Q: The target is a DUF971 domain-containing protein from Paraburkholderia.

Target sequence: MNTPLEVRNAPDALSLVWPSGETQRFAHADLRRACPCAACRSARLGGNTLEIAEAIRVREIAPMGYGVQLVFSDGHDRGIFPWRWFEQFDARR

Starting nanobody, numbered sequentially along the chain: QVQLQESGGGLVQAGGSLRLSCAASGNTDSDDPVGWYRQAPGKEREFVAAILWGDETYYADSVKGRFTISRDNAKNTVYLQMNSLKPEDTAVYYCASDPRRYWGQGTQVTVSS

Computed backbone of the complex, before any changes:
């Protein structure tokens, strides 16, 4: 399993550095809108657009062995983002 | 509130198989991720396998190809099928739900040579 060398929480984005040398950046609001937890997936499948404040931030990053849990400033803490999620996001441009 | 109960641990010869179960009770109507972790004496707890929403699965490199995680929604139970067991797999195995919010009490797996 490909695992990043570094995950850094900057004020404006989450940054990942991969063993290949590739770097990714994700705006905090984009991560919140794309949260893969069951409730967020259900809302998107039902056609509902989440109202996410542009000022939202990732407050906490917790390692899970296969990815990270992200805790957001709106109190949302159910999102687990597997390393594969980050890899697949770039491939689906 | 969720309660988790592991079962299926025991003593087995190297090359053998075991199936661990993680039965969930309480407020369990979500497809919350479930992970298996293990801790050997003198070592930190390490990730083994996880099953996520939509039954997407993840494995530590040390167990990939030997262990299979699965879910039976009718029983609110997650399984870890462990094949080709090695002495290095000896540990207490824990299941966890809802990103580390709920943990089982652990089940001992001992693999003798």

A: All structures and outcomes here are computed, with binding judged from models of the complex rather than measured.

Q: What does Pro99Asn do in the binder's CDR3?

A: Predicted binding is about the same. Proline packs against the target's Gln69 and Ile80; asparagine keeps Ile80 and makes backbone hydrogen bonds with Gln69 and Arg78. Binder residues Asp32 and Arg101 lose their salt bridges, perhaps cancelling the gains. The starting design stays.

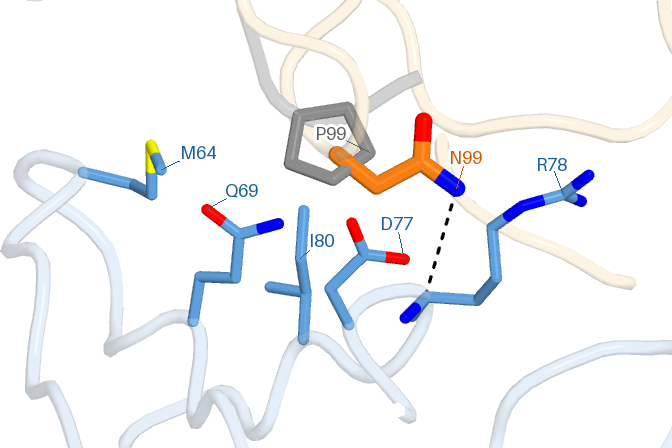
Pro99Asn near the target's Gln69, Arg78 and Ile80, with the old side chain gray, the new orange and target residues blue. Here and below, any dashes link polar atoms that lie close in one sampled model; the description keeps to bonds found in a majority of the models.

Q: What about Pro99Leu, with Pro33Asp in CDR1?

A: The modelled interface improves, making this the best design so far. Position 33 rests on the target's Ile80 with either side chain. Leu99 keeps proline's contacts with Gln69 and Ile80 and also reaches Arg78. Its longer nonpolar side chain may cover this patch better, though neither change is tested alone.

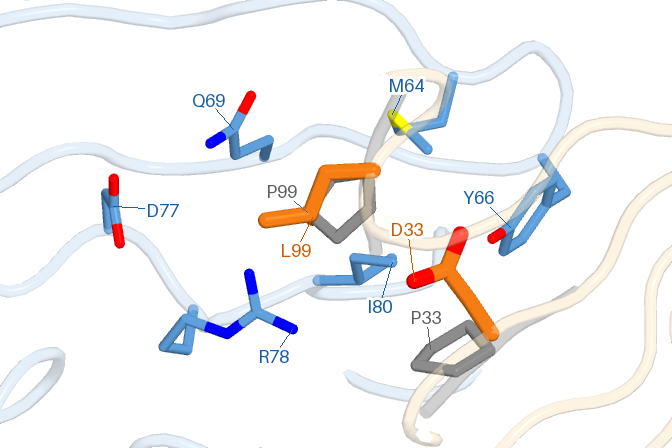
Pro99Leu and Pro33Asp, with target residues including Gln69, Arg78 and Ile80.

Q: How does that design respond to Ser30Gly, Thr57Asn, Tyr59Leu and Arg100Lys?

A: Computed binding hardly moves, so none is kept. Lys100, also long and positive, repeats arginine's packing on the target's Met64 and hydrogen bond to the Pro63 backbone. Positions 30 and 59 only graze the target, and position 57 loses a backbone hydrogen bond to Arg84 at no evident cost.

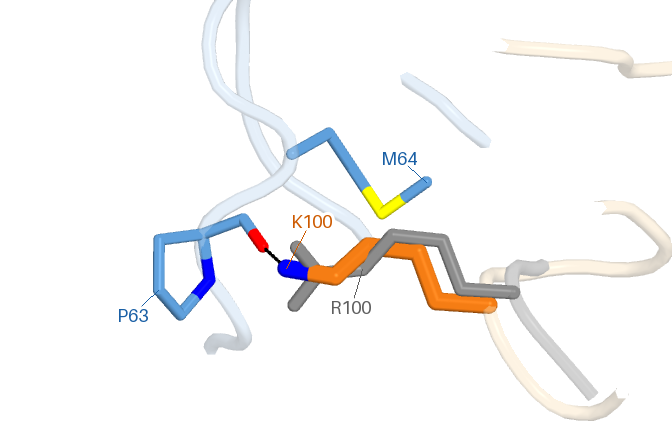
Arg100Lys beside the target's Pro63 and Met64.

Q: And Asp32Trp, Tyr58Glu, Tyr59Leu and Arg100Val?

A: Predicted affinity is much lower. Tyr58, in CDR2, lies against the target's Tyr66, Pro82 and Arg84; glutamate forms a salt bridge with Arg84 but gives up Pro82. Trp32 loses aspartate's salt bridge to Arg78, and the short Val100 scarcely reaches Met64. Any of these losses could contribute.

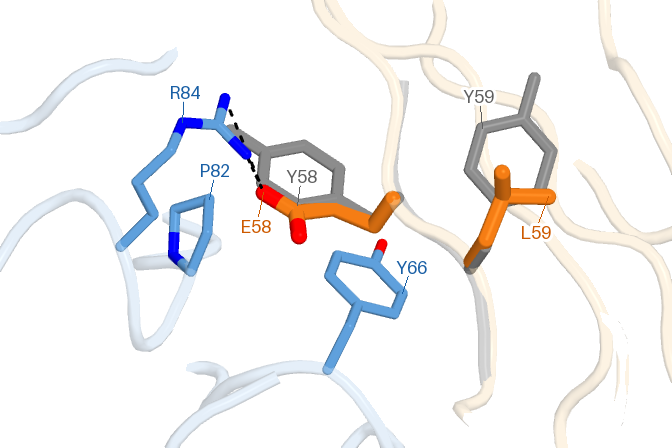
Tyr58Glu and Tyr59Leu, with the target's Tyr66, Pro82 and Arg84.

Q: What happens with Arg100Leu alone?

A: Computed binding goes up, and this becomes the best design so far. Leucine gives up arginine's hydrogen bond to the target's Pro63 backbone but still packs against Met64. Methionine is nonpolar, so a hydrophobic partner long enough to reach it plausibly matters more than that bond.

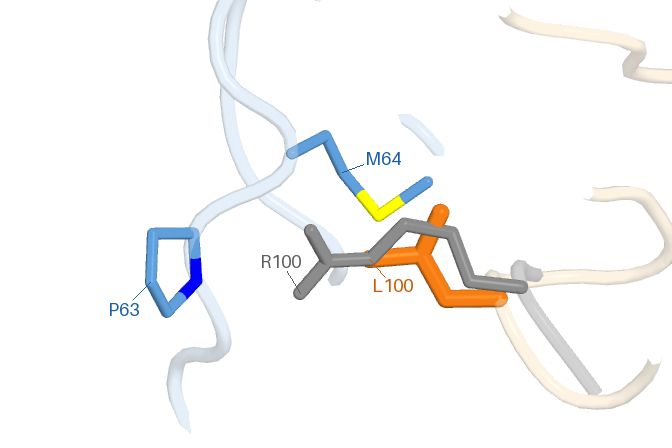
Arg100Leu beside the target's Pro63 and Met64.

Q: What comes of adding Ser30Asp and Arg101Glu?

A: Predicted binding is weaker, so both are dropped. Glu101 removes a positive charge near the target's Arg78, which might seem helpful, but finds no steady partner. Asp30 merely brushes Arg78, as serine does. The contacts don't explain the decline.

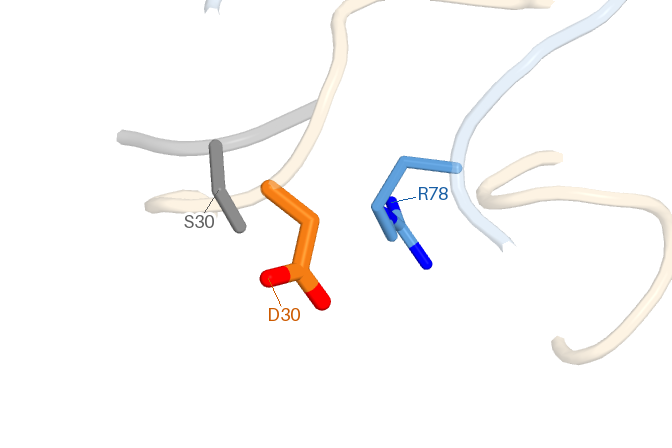
Ser30Asp near the target's Arg78.

Q: How about Ala50Ser, Leu52Thr, Tyr58Met and Leu100Tyr?

A: The mutant is far inferior by the score, and cannot be placed reliably on the target. In the best design so far, Ala50, Leu52 and Tyr58 all touch the target's Tyr66, while Leu100 meets Met64. Making this cluster more polar and removing the ring at 58 may undo its packing.

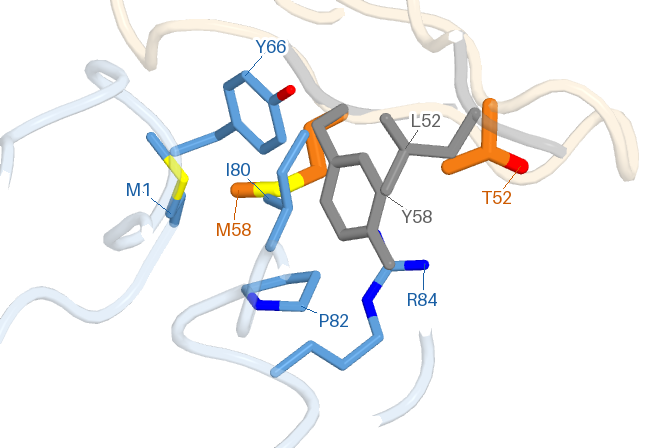
Tyr58Met and Leu52Thr laid onto the earlier pose, with target residues including Tyr66, Ile80 and Pro82.

Q: What do Asp33Leu, Leu52Trp, Trp53Glu and Asp98Ala do together?

A: The modelled interface deteriorates sharply. Glu53 gains a salt bridge to the target's Arg41 but loses tryptophan's packing on Ala38. The bulky Trp52 trades Tyr66 for Pro82, Leu33 leaves Ile80, and Ala98 cannot make aspartate's salt bridge to Arg78. The new charge pair apparently cannot cover these losses.

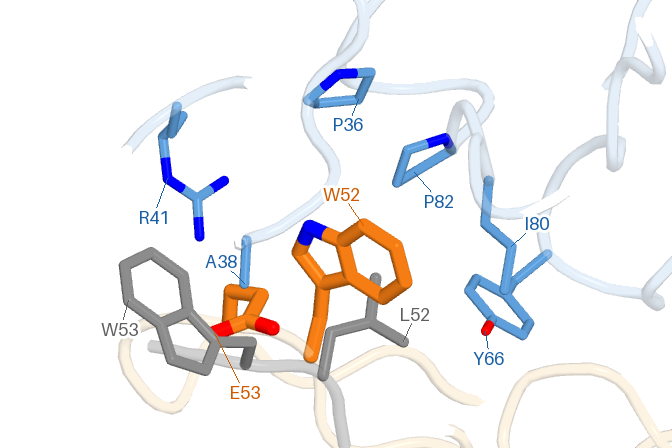
Leu52Trp and Trp53Glu, with target residues including Ala38, Arg41, Tyr66 and Pro82.

Q: And Ser30Gln, Leu52Phe, Trp53Arg and Tyr58Met?

A: Computed binding goes down steeply, with no trustworthy model of the complex. Arginine at 53 would bring a positive charge to where tryptophan meets the target's Arg41, and both Leu52 and Tyr58 are replaced at Tyr66. Repulsion and disturbed packing are possible causes.

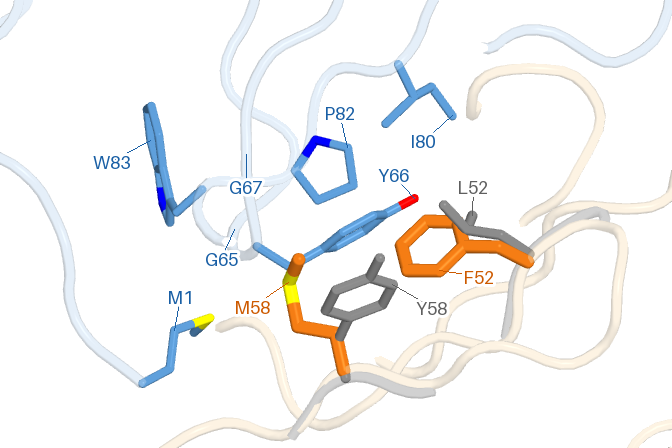
Tyr58Met and Leu52Phe laid onto the earlier pose, with target residues including Tyr66, Ile80 and Pro82.

Q: What is the effect of Asp32Lys, Trp53Phe, Gly54Leu and Arg101Lys?

A: Predicted affinity is higher, and all four carry forward into the best design so far. Phe53 keeps tryptophan's contacts with the target's helical Ala38 and Arg41 and adds Cys37. Leu54 packs on Arg41, where glycine offers no side chain. Neither lysine has a steady partner, though Arg101's closeness to the like-charged Arg78 is gone. Better nonpolar coverage of the helix is a plausible reason, but no change is isolated.

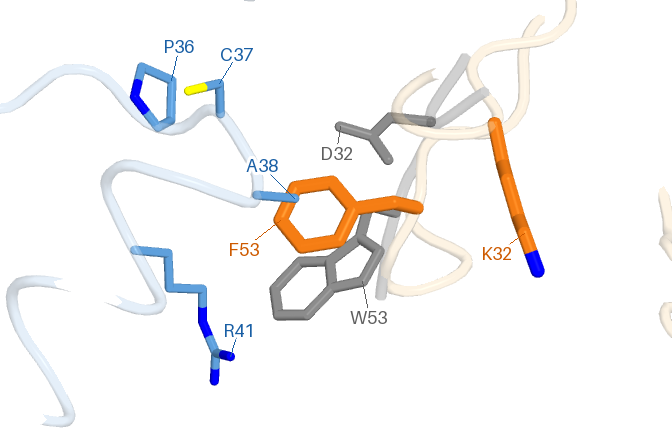
Trp53Phe and Asp32Lys, with the target's Pro36, Cys37, Ala38 and Arg41.

Q: What if CDR1 then takes Asp31Met and Asp33Met?

A: Predicted binding is much weaker. Met31 loses aspartate's hydrogen bond to the target's Ala38 backbone. Met33 still touches Ile80, but the binder's Leu52 no longer does. Removing two negative charges near the target's Arg78 may also hurt.

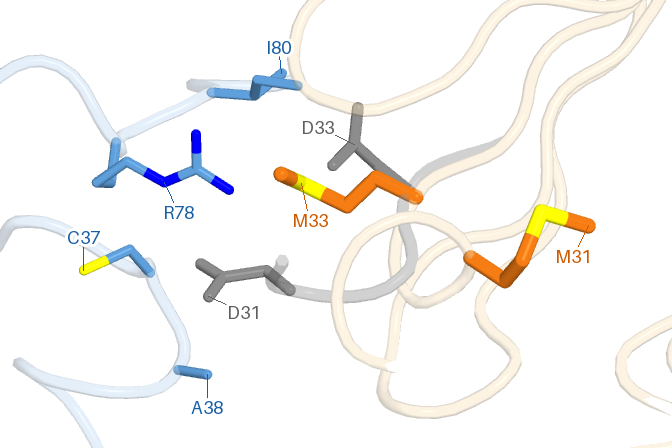
Asp33Met and Asp31Met, with the target's Cys37, Ala38, Arg78 and Ile80.

Q: How do Asp33Trp, Tyr58Gln, Asp98Gln and Leu100Phe fare?

A: This mutant is greatly inferior by the score, and its position on the target is uncertain. It removes Tyr58's ring and the charge that pairs Asp98 with the target's Arg78, while putting larger rings where the binder meets Ile80 and Met64. Their separate effects cannot be told apart.

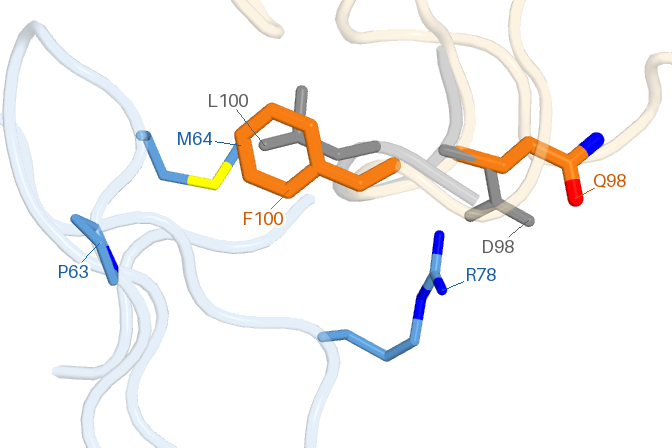
Leu100Phe and Asp98Gln laid onto the earlier pose, with the target's Pro63, Met64 and Arg78.

Q: What does Asp98Tyr do by itself?

A: Computed binding goes down. Tyrosine packs against the target's Arg78 and hydrogen-bonds to it, but the salt bridge is gone, and the binder's Leu52 slips off Ile80. This suggests that a negative charge serves better here than a larger neutral side chain.

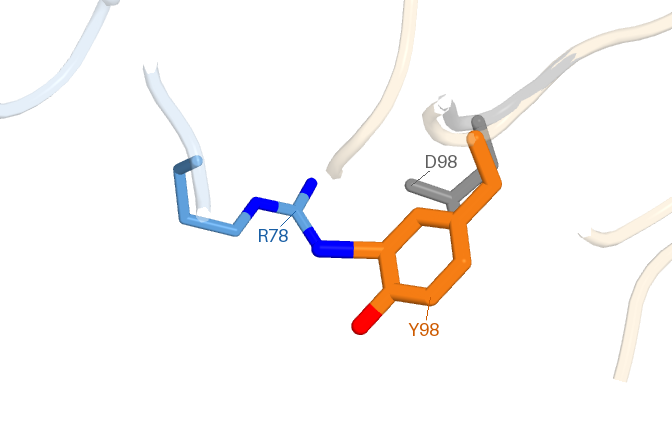
Asp98Tyr beside the target's Arg78.

Q: And Tyr58Ala?

A: Predicted affinity is lower. Alanine still touches the target's Tyr66 but loses Pro82 and Arg84. The broad tyrosine ring seems to be valuable because it spans this whole patch, which a methyl group cannot do.

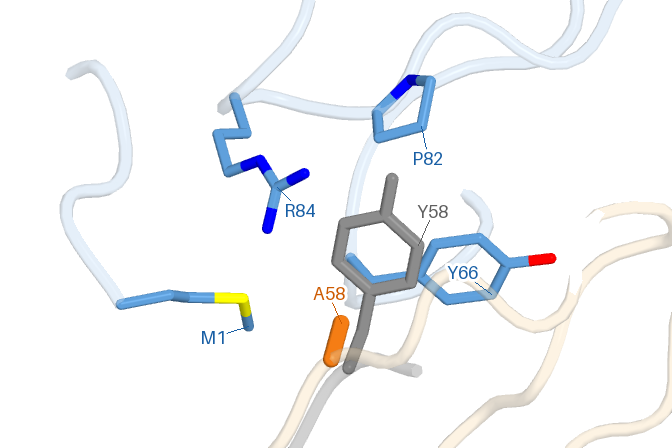
Tyr58Ala with the target's Met1, Tyr66, Pro82 and Arg84.

Q: What about Ala50Pro, at the start of CDR2?

A: The modelled interface deteriorates greatly. Proline touches the target's Tyr66 as alanine does; elsewhere, the binder's Leu52 loses Ile80 and Asp31 gains a salt bridge to Arg78. These shifts hardly explain so large a drop. Proline's rigid backbone, which cannot donate a hydrogen bond, may distort the start of the loop.

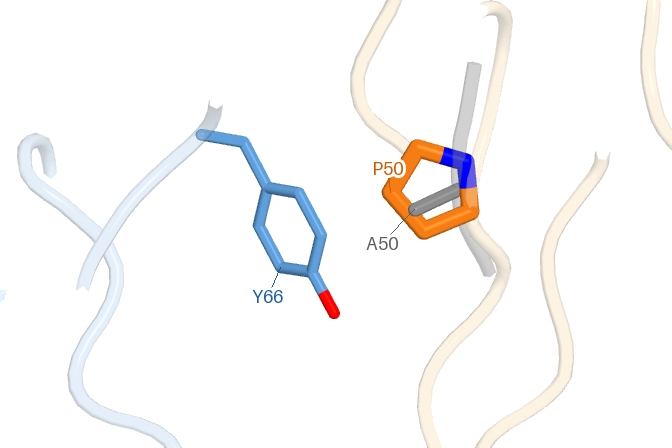
Ala50Pro beside the target's Tyr66.

Q: How does Tyr58Gly turn out?

A: Predicted binding is far weaker, and no dependable placement emerges. Glycine leaves no side chain for the target's Tyr66, Pro82 or Arg84. It costs more than alanine does, perhaps because even the Tyr66 contact would go and the backbone would loosen.

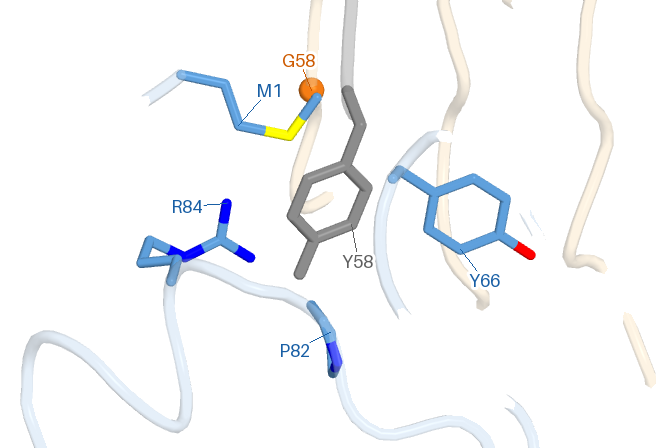
Tyr58Gly with the target's Met1, Tyr66, Pro82 and Arg84.

Q: What happens with Leu52Val?

A: The mutant is inferior by the score. Leucine spans the target's Tyr66 and Ile80, whereas the shorter valine reaches only Tyr66. The binder's Phe53 also loses Cys37, and Leu54 loses Arg41. New salt bridges from its Asp29 and Asp31 to Arg78 do not make up the difference, suggesting that leucine's reach helps seat CDR2.

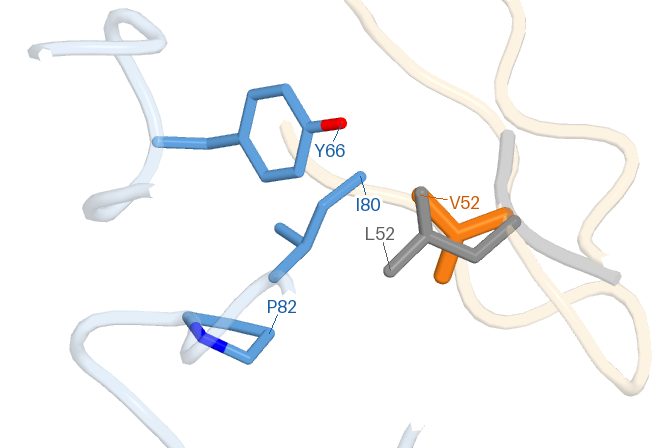
Leu52Val with the target's Tyr66, Ile80 and Pro82.

Q: And Ala50Asp with Leu54Asp?

A: Predicted affinity is much lower, and the complex cannot be modelled with confidence. Ala50 packs on the target's Tyr66 and Leu54 on Arg41. Aspartate at 54 could in principle pair with that arginine, but both changes replace nonpolar contacts with charges that are costly to bury. Either could be responsible.

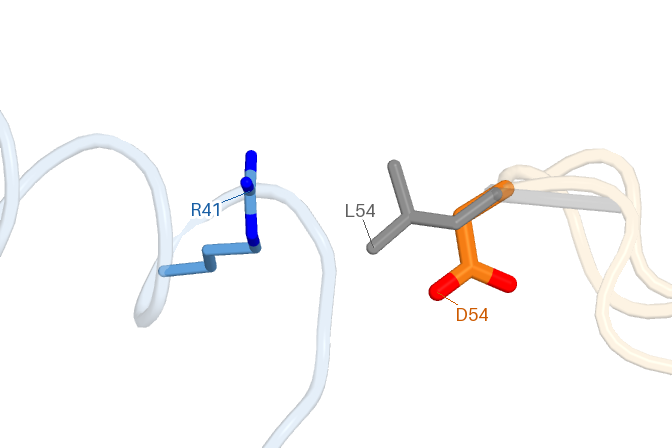
Leu54Asp laid onto the earlier pose, beside the target's Arg41.

Q: What does Thr57Ser do?

A: Computed binding is essentially unchanged, so threonine stays. It only skims the target's Arg84, and serine makes no lasting contact, so there seems little to lose here.

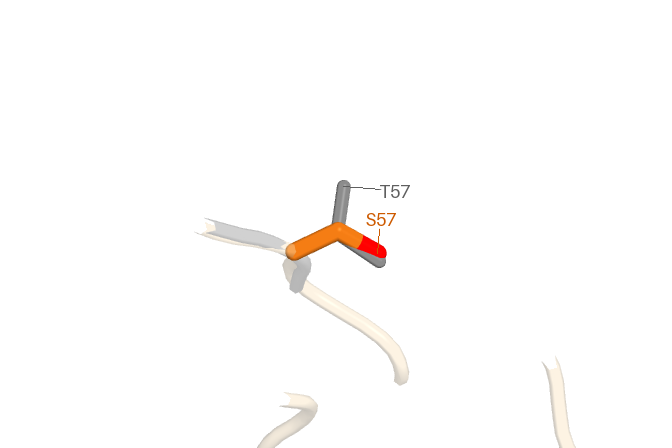
Thr57Ser, with no target residue close enough to be drawn.

Q: Which design comes out best overall?

A: The one carrying Asp32Lys, Pro33Asp, Trp53Phe, Gly54Leu, Pro99Leu, Arg100Leu and Arg101Lys. Its predicted binding is far stronger than the starting design's, and its interface is modelled with confidence.

Final sequence: QVQLQESGGGLVQAGGSLRLSCAASGNTDSDKDVGWYRQAPGKEREFVAAILFLDETYYADSVKGRFTISRDNAKNTVYLQMNSLKPEDTAVYYCASDLLKYWGQGTQVTVSS

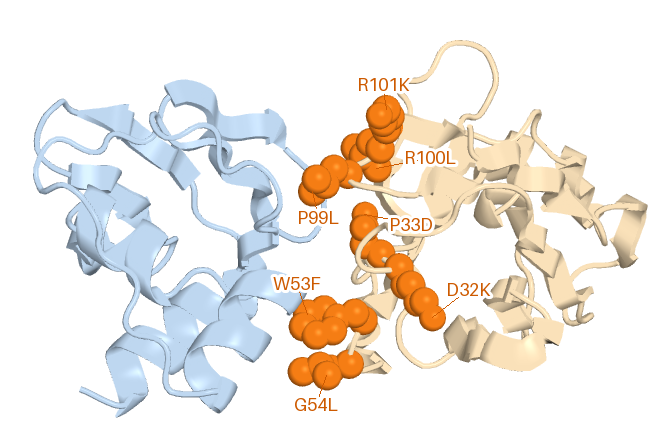
The final complex, with the target pale blue, the binder pale orange and side chains that differ from the start as orange spheres.

Q: What does this target want from a binder?

A: The predictions favor nonpolar packing supported by well-placed polar contacts. Around the target's Tyr66, they favor a small alanine at binder position 50, a leucine at 52 that also reaches Ile80, and a tyrosine at 58 that extends to Pro82 and Arg84. In CDR3, they favor a negative charge at 98 for Arg78 and leucine at 100 for Met64. Each of these preferences has support from a single change.

Other features are supported only in combination: Phe53 and Leu54 against the target's Arg41 helix, Leu99 over Gln69, Arg78 and Ile80, Asp33 on Ile80, and Asp31 bonded to the Ala38 backbone. The binder's framework residues Tyr37, Phe47 and Asp61 also make contact but are never varied.

The predictions argue against shrinking 52 or 58, putting proline at 50, or replacing Asp98 with a neutral residue. Mutants that put charges into CDR2's packing positions also fare poorly, though always with other changes present, and a new salt bridge does not reliably repay lost packing.